User: The target is a non-specific serine/threonine protein kinase from Eumetazoa, possibly just one domain of it: MNDTSMGEKPRSLRFTWSMKTTSSMDPPEMMDEIKKVLDLNSCDYEQRENFLLFCCHGNPADANHVQWEMEVCKLPRLSLNGVRFKRIAGTSINFKNIASKVANELKL

The starting binder is a nanobody: QVQLQESGGGLVQAGGSLRLSCAASGSLGGFHFQTWYRQAPGKQREWVATMIAEEDPDYASSVEGRFTLSRDNAKNTVYLQMNSLKPEDTAVYYCNLKGFQRSYWGQGTQVTVSS

Where do they meet?

Reply: Mainly along the target's strands. In the binder's CDR1 loop, Phe33 lies against target Asp44, Tyr45, Glu46, Phe54 and Cys56. Binder Thr35, Trp47 and Thr50 hydrogen-bond to target Glu46, while CDR3 touches the target around Asp44 and Pro60. Numbering is sequential along each chain, with no antibody scheme. Every structure and outcome here is computed, not measured.

User: Are the binder substitutions alanine 53 to arginine and phenylalanine 100 to glycine expected to enhance or reduce affinity?

Reply: They are expected to enhance it, and this becomes the parent sequence, on which subsequent substitutions are made. In CDR2, Ala53 only rests against target Pro60; Arg53 also hydrogen-bonds to its backbone and to target His65. In CDR3, Gly100 gives up packing on target Gly58 through Pro60 but keeps a backbone hydrogen bond to target Asp44, which needs no side chain. Neither substitution can be credited alone.

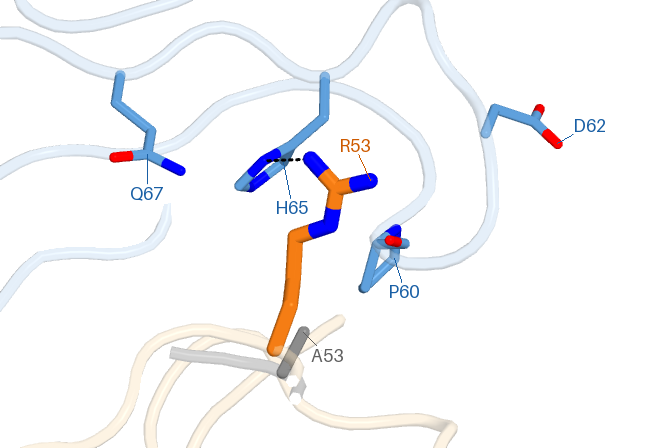
Alanine 53 to arginine, with the old side chain gray, the new one orange, and target Pro60, Asp62, His65 and Gln67 blue. Only one of the repeated predictions is pictured each time, with dashes for its possible hydrogen bonds; the discussion ignores those that don't recur across predictions.

User: Any binding penalty from phenylalanine 33 to tyrosine with glutamate 55 to phenylalanine?

Reply: Yes, a large predicted penalty, and no reliable binding pose emerges. Tyr33 adds a hydroxyl to a closely surrounded ring, while Phe55 in CDR2 cannot make glutamate's hydrogen bond to target Gln67. Either could be responsible.

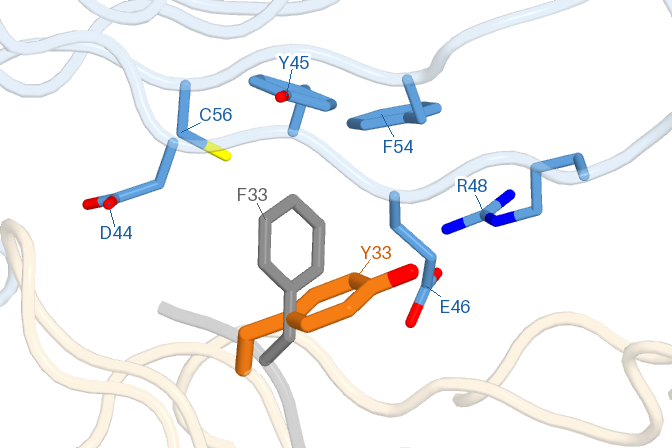
Phenylalanine 33 to tyrosine, overlaid on the parent's pose near target Glu46, Phe54 and Cys56.

User: Should threonine 50 to arginine with isoleucine 52 to asparagine be avoided?

Reply: Yes, predicted binding drops sharply, and the binder cannot be placed with confidence. In the parent's CDR2, Thr50 hydrogen-bonds to target Glu46 and Ile52 leans on target Phe54 and Gln67. Arginine may be too long despite its complementary charge, and polar asparagine may suit the aromatic surface poorly.

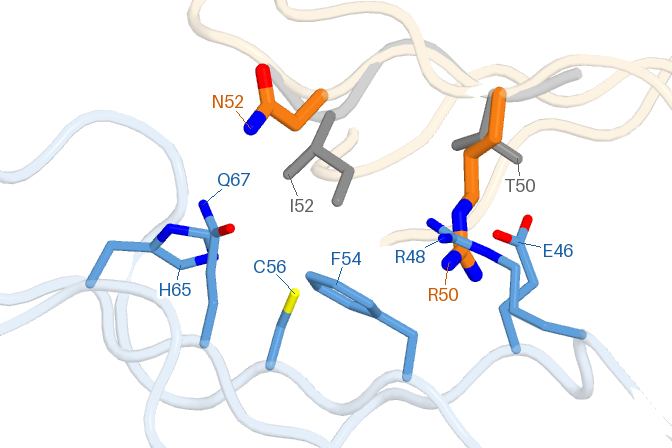
Threonine 50 to arginine and isoleucine 52 to asparagine, overlaid on the parent's pose near target Glu46 and Phe54.

User: With leucine 28 to isoleucine, glycine 29 to alanine, phenylalanine 33 to leucine and glutamine 101 to glycine, is binding tightened or loosened?

Reply: Greatly loosened, by the look of the prediction, which settles on no pose. Binder Leu28 and Gly29 make little contact, so suspicion falls on losing the flat Phe33 ring, or Gln101's contacts with target Ser42 through Asp44.

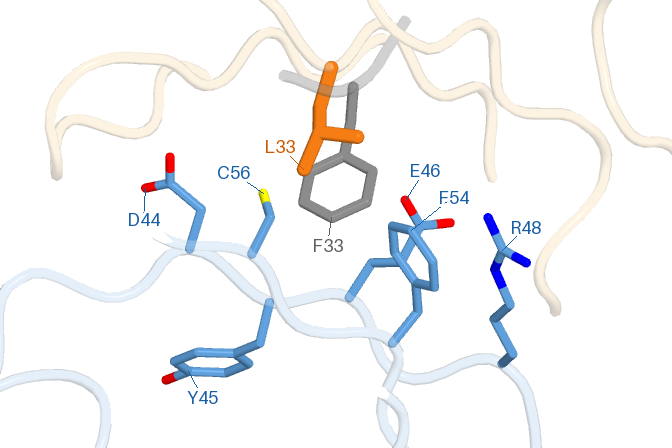
Phenylalanine 33 to leucine, with target Tyr45, Phe54 and Cys56.

User: Is the version with glycine 29 to lysine, glycine 30 to leucine, histidine 32 to phenylalanine and phenylalanine 33 to histidine a better binder than the parent sequence?

Reply: No, it is predicted to be far poorer, with no dependable pose. Phenylalanine cannot reproduce His32's hydrogen bonds to target Asp44 and the Gly58 backbone, and His33 offers a smaller, more polar ring. Replacing both glycines might also reshape CDR1.

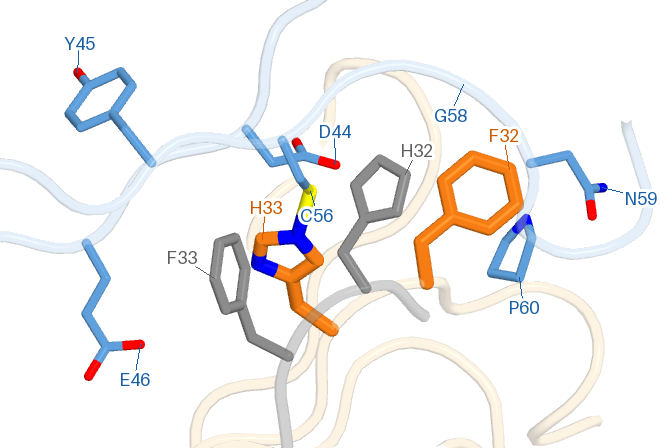
Histidine 32 to phenylalanine and phenylalanine 33 to histidine, with target Asp44, Cys56 and Gly58.

User: Are phenylalanine 33 to methionine, isoleucine 52 to leucine, lysine 98 to glycine and glycine 99 to serine expected to enhance or reduce affinity?

Reply: They are expected to reduce it greatly, leaving the pose uncertain. Both binder side chains that cover target Phe54 change shape, and CDR3 loses the lysine that hydrogen-bonds to the backbone of target Tyr45. Staying hydrophobic may not preserve the fit.

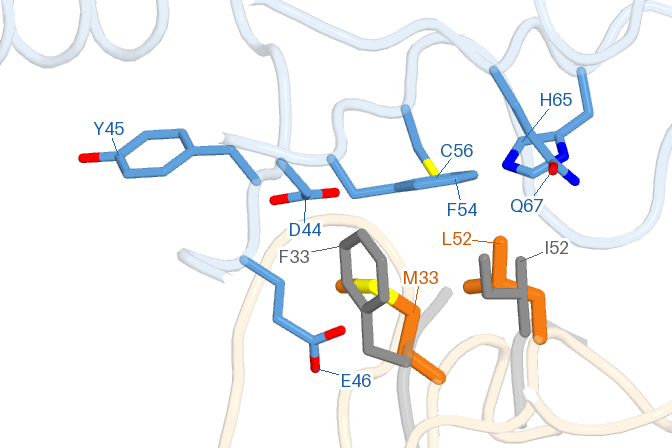
Phenylalanine 33 to methionine and isoleucine 52 to leucine, overlaid on the parent's pose near target Phe54 and Cys56.

User: Any penalty from glycine 30 to leucine with isoleucine 52 to proline?

Reply: Yes, a heavy computed penalty, with no convincing placement. Binder Gly30 only grazes target Pro60, whereas Ile52 sits against target Phe54 and Gln67. Proline is shorter and restricts the backbone, so it plausibly disturbs CDR2, though Leu30 may contribute.

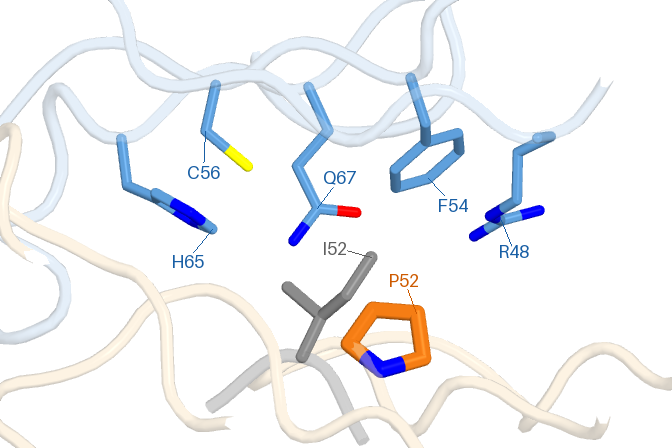
Isoleucine 52 to proline, with target Phe54 and Gln67.

User: Should histidine 32 to proline with arginine 53 to serine be avoided?

Reply: Yes, modelled binding falls steeply. Pro32 still touches target Asp44 but loses both of histidine's hydrogen bonds, and Ser53 merely brushes target Pro60, leaving His65 behind. CDR3 also loses hydrogen bonds from Lys98 and Gln101, suggesting that the disturbance spreads.

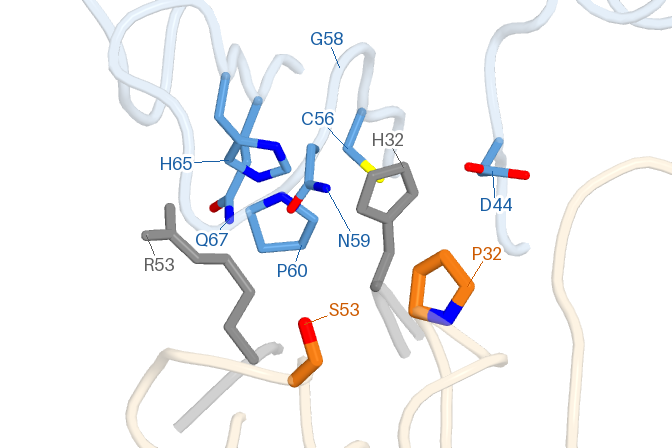
Histidine 32 to proline and arginine 53 to serine, with target Asp44, Pro60 and His65.

User: With histidine 32 to arginine and threonine 50 to serine, is binding tightened or loosened?

Reply: Tightened, according to the prediction, and both enter the parent sequence. Arg32 forms a salt bridge with target Asp44 and retains the bond to the target's Gly58 backbone. Its dependable positive charge probably suits that carboxylate, though this round does not separate it from Ser50, which keeps the hydrogen bond to target Glu46 with less packing.

Elsewhere, the binder's framework residues Tyr37 and Gln44 gain hydrogen bonds to the target's Gln47 backbone and Asn50, respectively. Binder Arg53 trades its earlier bonds for one to target Asn59.

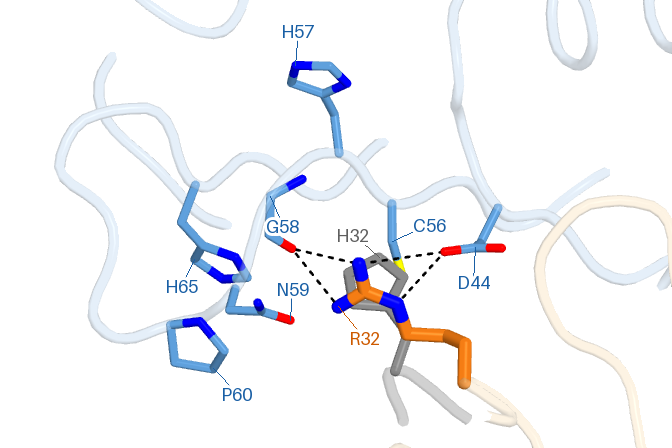
Histidine 32 to arginine, with target Asp44, Cys56 and Gly58.

User: Does phenylalanine 33 to methionine with glutamine 101 to tyrosine make a better binder than the parent sequence?

Reply: No, a much poorer one is predicted, without a trustworthy pose. In this parent, Gln101 touches only target Asp39, while Phe33 spans the middle of the site. Flexible methionine may replace that ring badly, although bulky Tyr101 could also interfere.

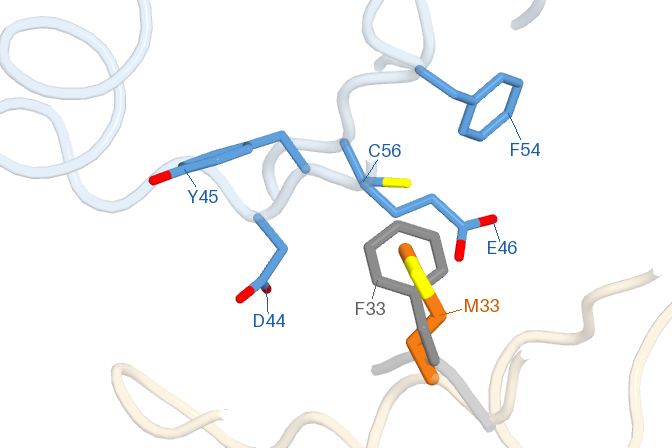
Phenylalanine 33 to methionine, overlaid on the parent's pose near target Tyr45, Phe54 and Cys56.

User: Is phenylalanine 33 to valine with isoleucine 52 to leucine expected to be affinity-enhancing or affinity-reducing?

Reply: Expected to be strongly reducing. The binder adopts a different pose, with Val33 against target Asp39 and Leu40, and Leu52 just reaching the latter. Both have left target Phe54, suggesting that the original pair helps position the nanobody.

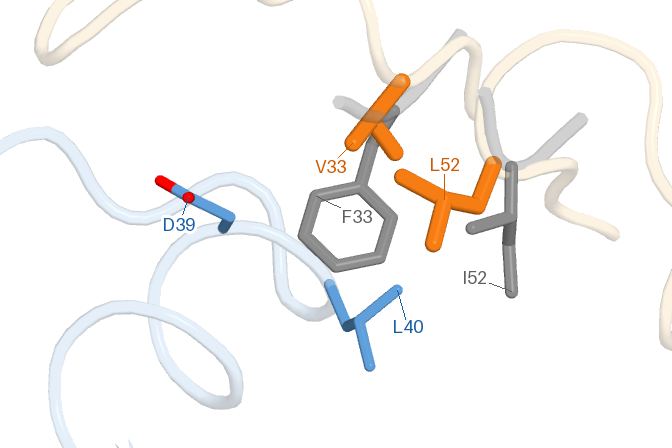
Phenylalanine 33 to valine and isoleucine 52 to leucine, with the old binder overlaid on the new pose near target Asp39 and Leu40.

User: Any penalty from glutamine 34 to serine, arginine 53 to serine, glutamine 101 to glycine and arginine 102 to leucine?

Reply: Essentially none is predicted, and no bonus either, so the parent sequence stays. Binder positions 34 and 102 make no steady contact before or after. Ser53 gives up the hydrogen bond to target Asn59, and Gly101 the packing on target Asp39, so those contacts appear dispensable.

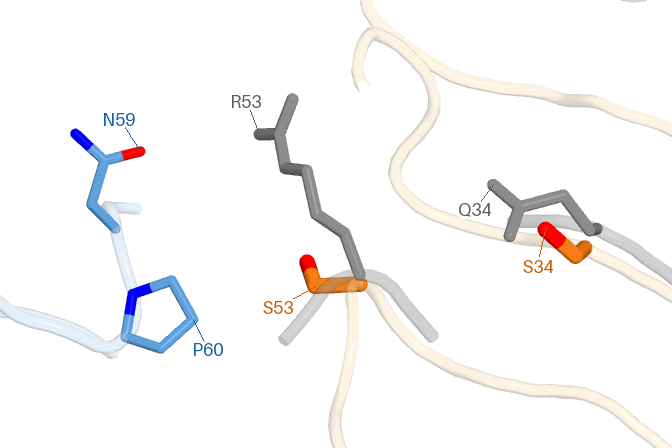
Arginine 53 to serine and glutamine 34 to serine, with target Asn59 and Pro60.

User: Should arginine 32 to methionine with phenylalanine 33 to tyrosine be avoided?

Reply: Yes, predicted binding plunges and the pose is unresolved. Uncharged Met32 cannot form the salt bridge to target Asp44. Tyr33 again accompanies a large loss, perhaps because its hydroxyl lacks room, but it is not tested alone.

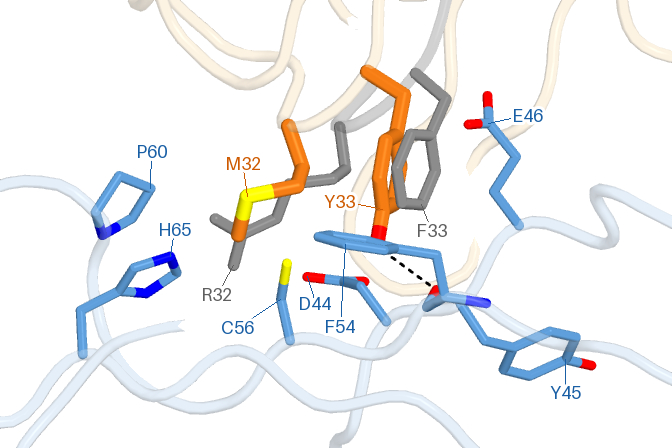
Phenylalanine 33 to tyrosine and arginine 32 to methionine, with target Asp44, Phe54 and Cys56.

User: With aspartate 58 to tryptophan and lysine 98 to isoleucine, is binding tightened or loosened?

Reply: Loosened a great deal in the prediction, which offers no firm pose. In the parent, Asp58 of CDR2 pairs with target Arg48, and Lys98 contacts target Tyr45. Hydrophobic replacements remove the salt bridge and probably lysine's hydrogen bond too.

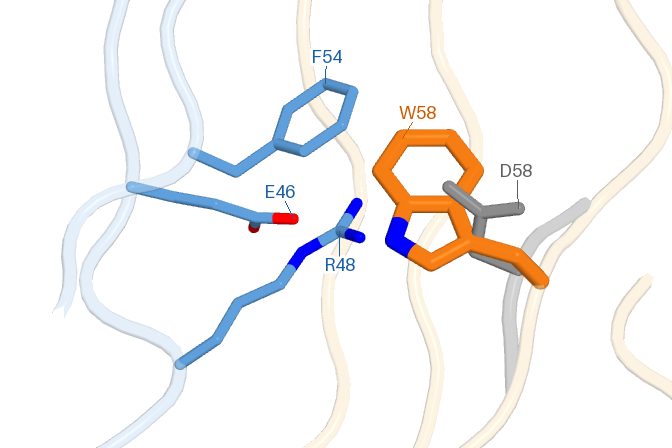
Aspartate 58 to tryptophan, overlaid on the parent's pose near target Glu46, Arg48 and Phe54.

User: Is the version with glycine 29 to alanine, arginine 53 to serine, aspartate 56 to glutamine and glutamine 101 to glycine a better binder than the parent sequence?

Reply: Yes, it is predicted to be better, and all four carry forward. In CDR2, Asp56 has no steady partner, but the longer, neutral Gln56 hydrogen-bonds to target Gln67. That is a plausible source of the gain, since Ala29 makes no lasting contact and the lightly touching Ser53 and Gly101 also appear in the neutral round. The gain comes despite binder Lys98 losing its bond to target Tyr45, and binder Asp58 its packing on target Arg48.

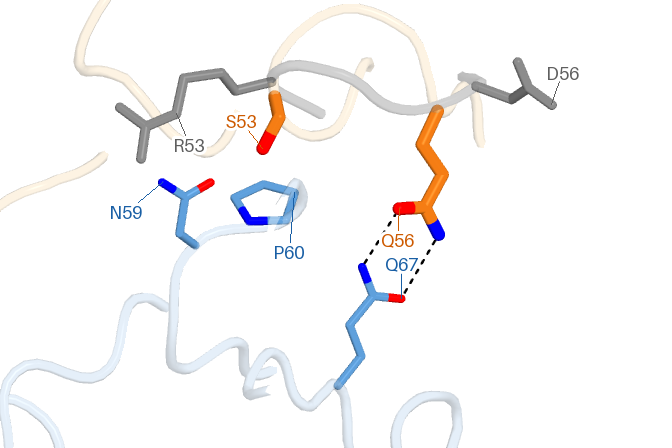
Arginine 53 to serine and aspartate 56 to glutamine, with target Asn59, Pro60 and Gln67.

User: Are arginine 32 to histidine, phenylalanine 33 to tryptophan, isoleucine 52 to phenylalanine and glutamine 56 to histidine expected to enhance or reduce affinity?

Reply: They are expected to reduce it severely. Trp33 keeps phenylalanine's neighbours and adds a hydrogen bond to target Glu46, while Phe52 moves from target Phe54 to Cys56, Pro60 and His65. However, target Asp44 loses both its salt bridge and its bond to binder Gly100, and His56 lets go of target Gln67. The larger rings apparently cannot compensate.

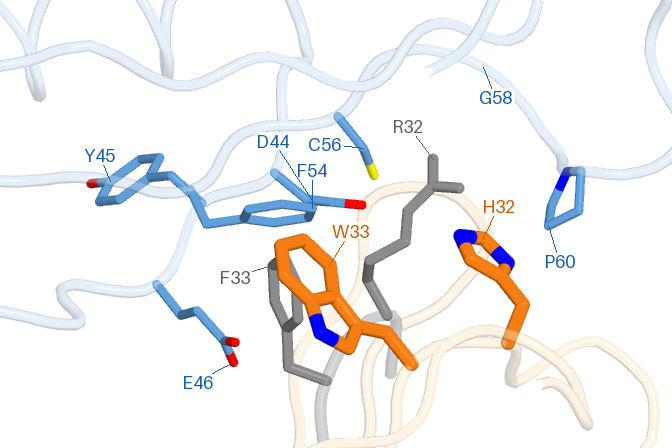
Phenylalanine 33 to tryptophan and arginine 32 to histidine, with target Asp44, Glu46 and Phe54.

User: Any penalty from arginine 32 to asparagine, isoleucine 52 to phenylalanine, serine 53 to arginine and glycine 100 to phenylalanine?

Reply: Yes, a large one is predicted. Asn32 hydrogen-bonds to target Asp44 without pairing charges, Phe52 again leaves target Phe54, and binder Tyr37 and Gln56 lose their hydrogen bonds. Arg53 rests on target Pro60 and Phe100 keeps the backbone bond; each occurs in an earlier parent, making positions 32 and 52 likelier causes.

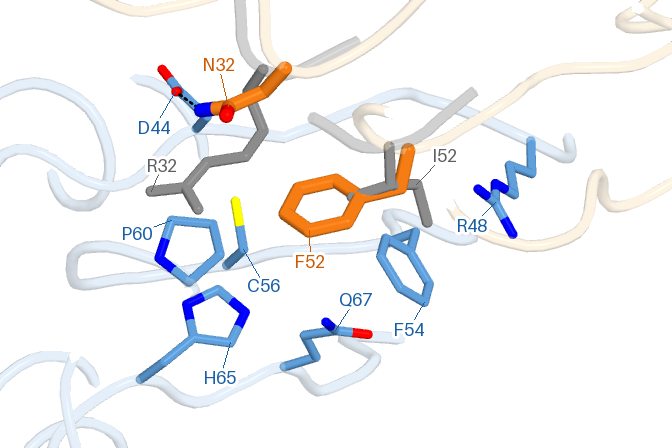
Arginine 32 to asparagine and isoleucine 52 to phenylalanine, with target Asp44, Phe54, Cys56 and His65.

User: Which design is best overall?

Reply: The current parent sequence, predicted to bind far better than the start, with a confidently modelled interface: QVQLQESGGGLVQAGGSLRLSCAASGSLAGFRFQTWYRQAPGKQREWVASMISEEQPDYASSVEGRFTLSRDNAKNTVYLQMNSLKPEDTAVYYCNLKGGGRSYWGQGTQVTVSS

It carries Ala29, Arg32, Ser50, Ser53, Gln56, Gly100 and Gly101.

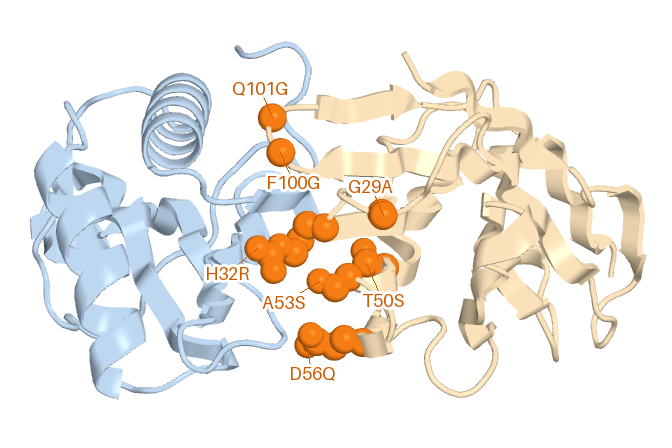
The final complex, with the target pale blue, the binder pale orange and side chains that differ from the start as orange spheres.

User: What does this target want from a binder?

Reply: The predictions favor a closely fitted hydrophobic centre surrounded by polar partners. Binder Phe33 covers target Phe54 and Cys56, with Ile52 also on Phe54. Around them, binder Arg32 and Asp58 supply opposite charges for target Asp44 and Arg48. Small hydroxyl side chains at binder 35 and 50 meet target Glu46, binder Gln56 reaches target Gln67, and the backbone at binder 100 bonds to target Asp44. The binder's Tyr37, Gln44, Trp47 and Lys98 extend the interface, while small residues suffice at 53, 100 and 101.

The predictions disfavor replacing binder Phe33 or Ile52, even conservatively, or removing the charges at 32, 58 and 98. Every such variant fares far worse, though always with several substitutions together, so each position's share remains an inference.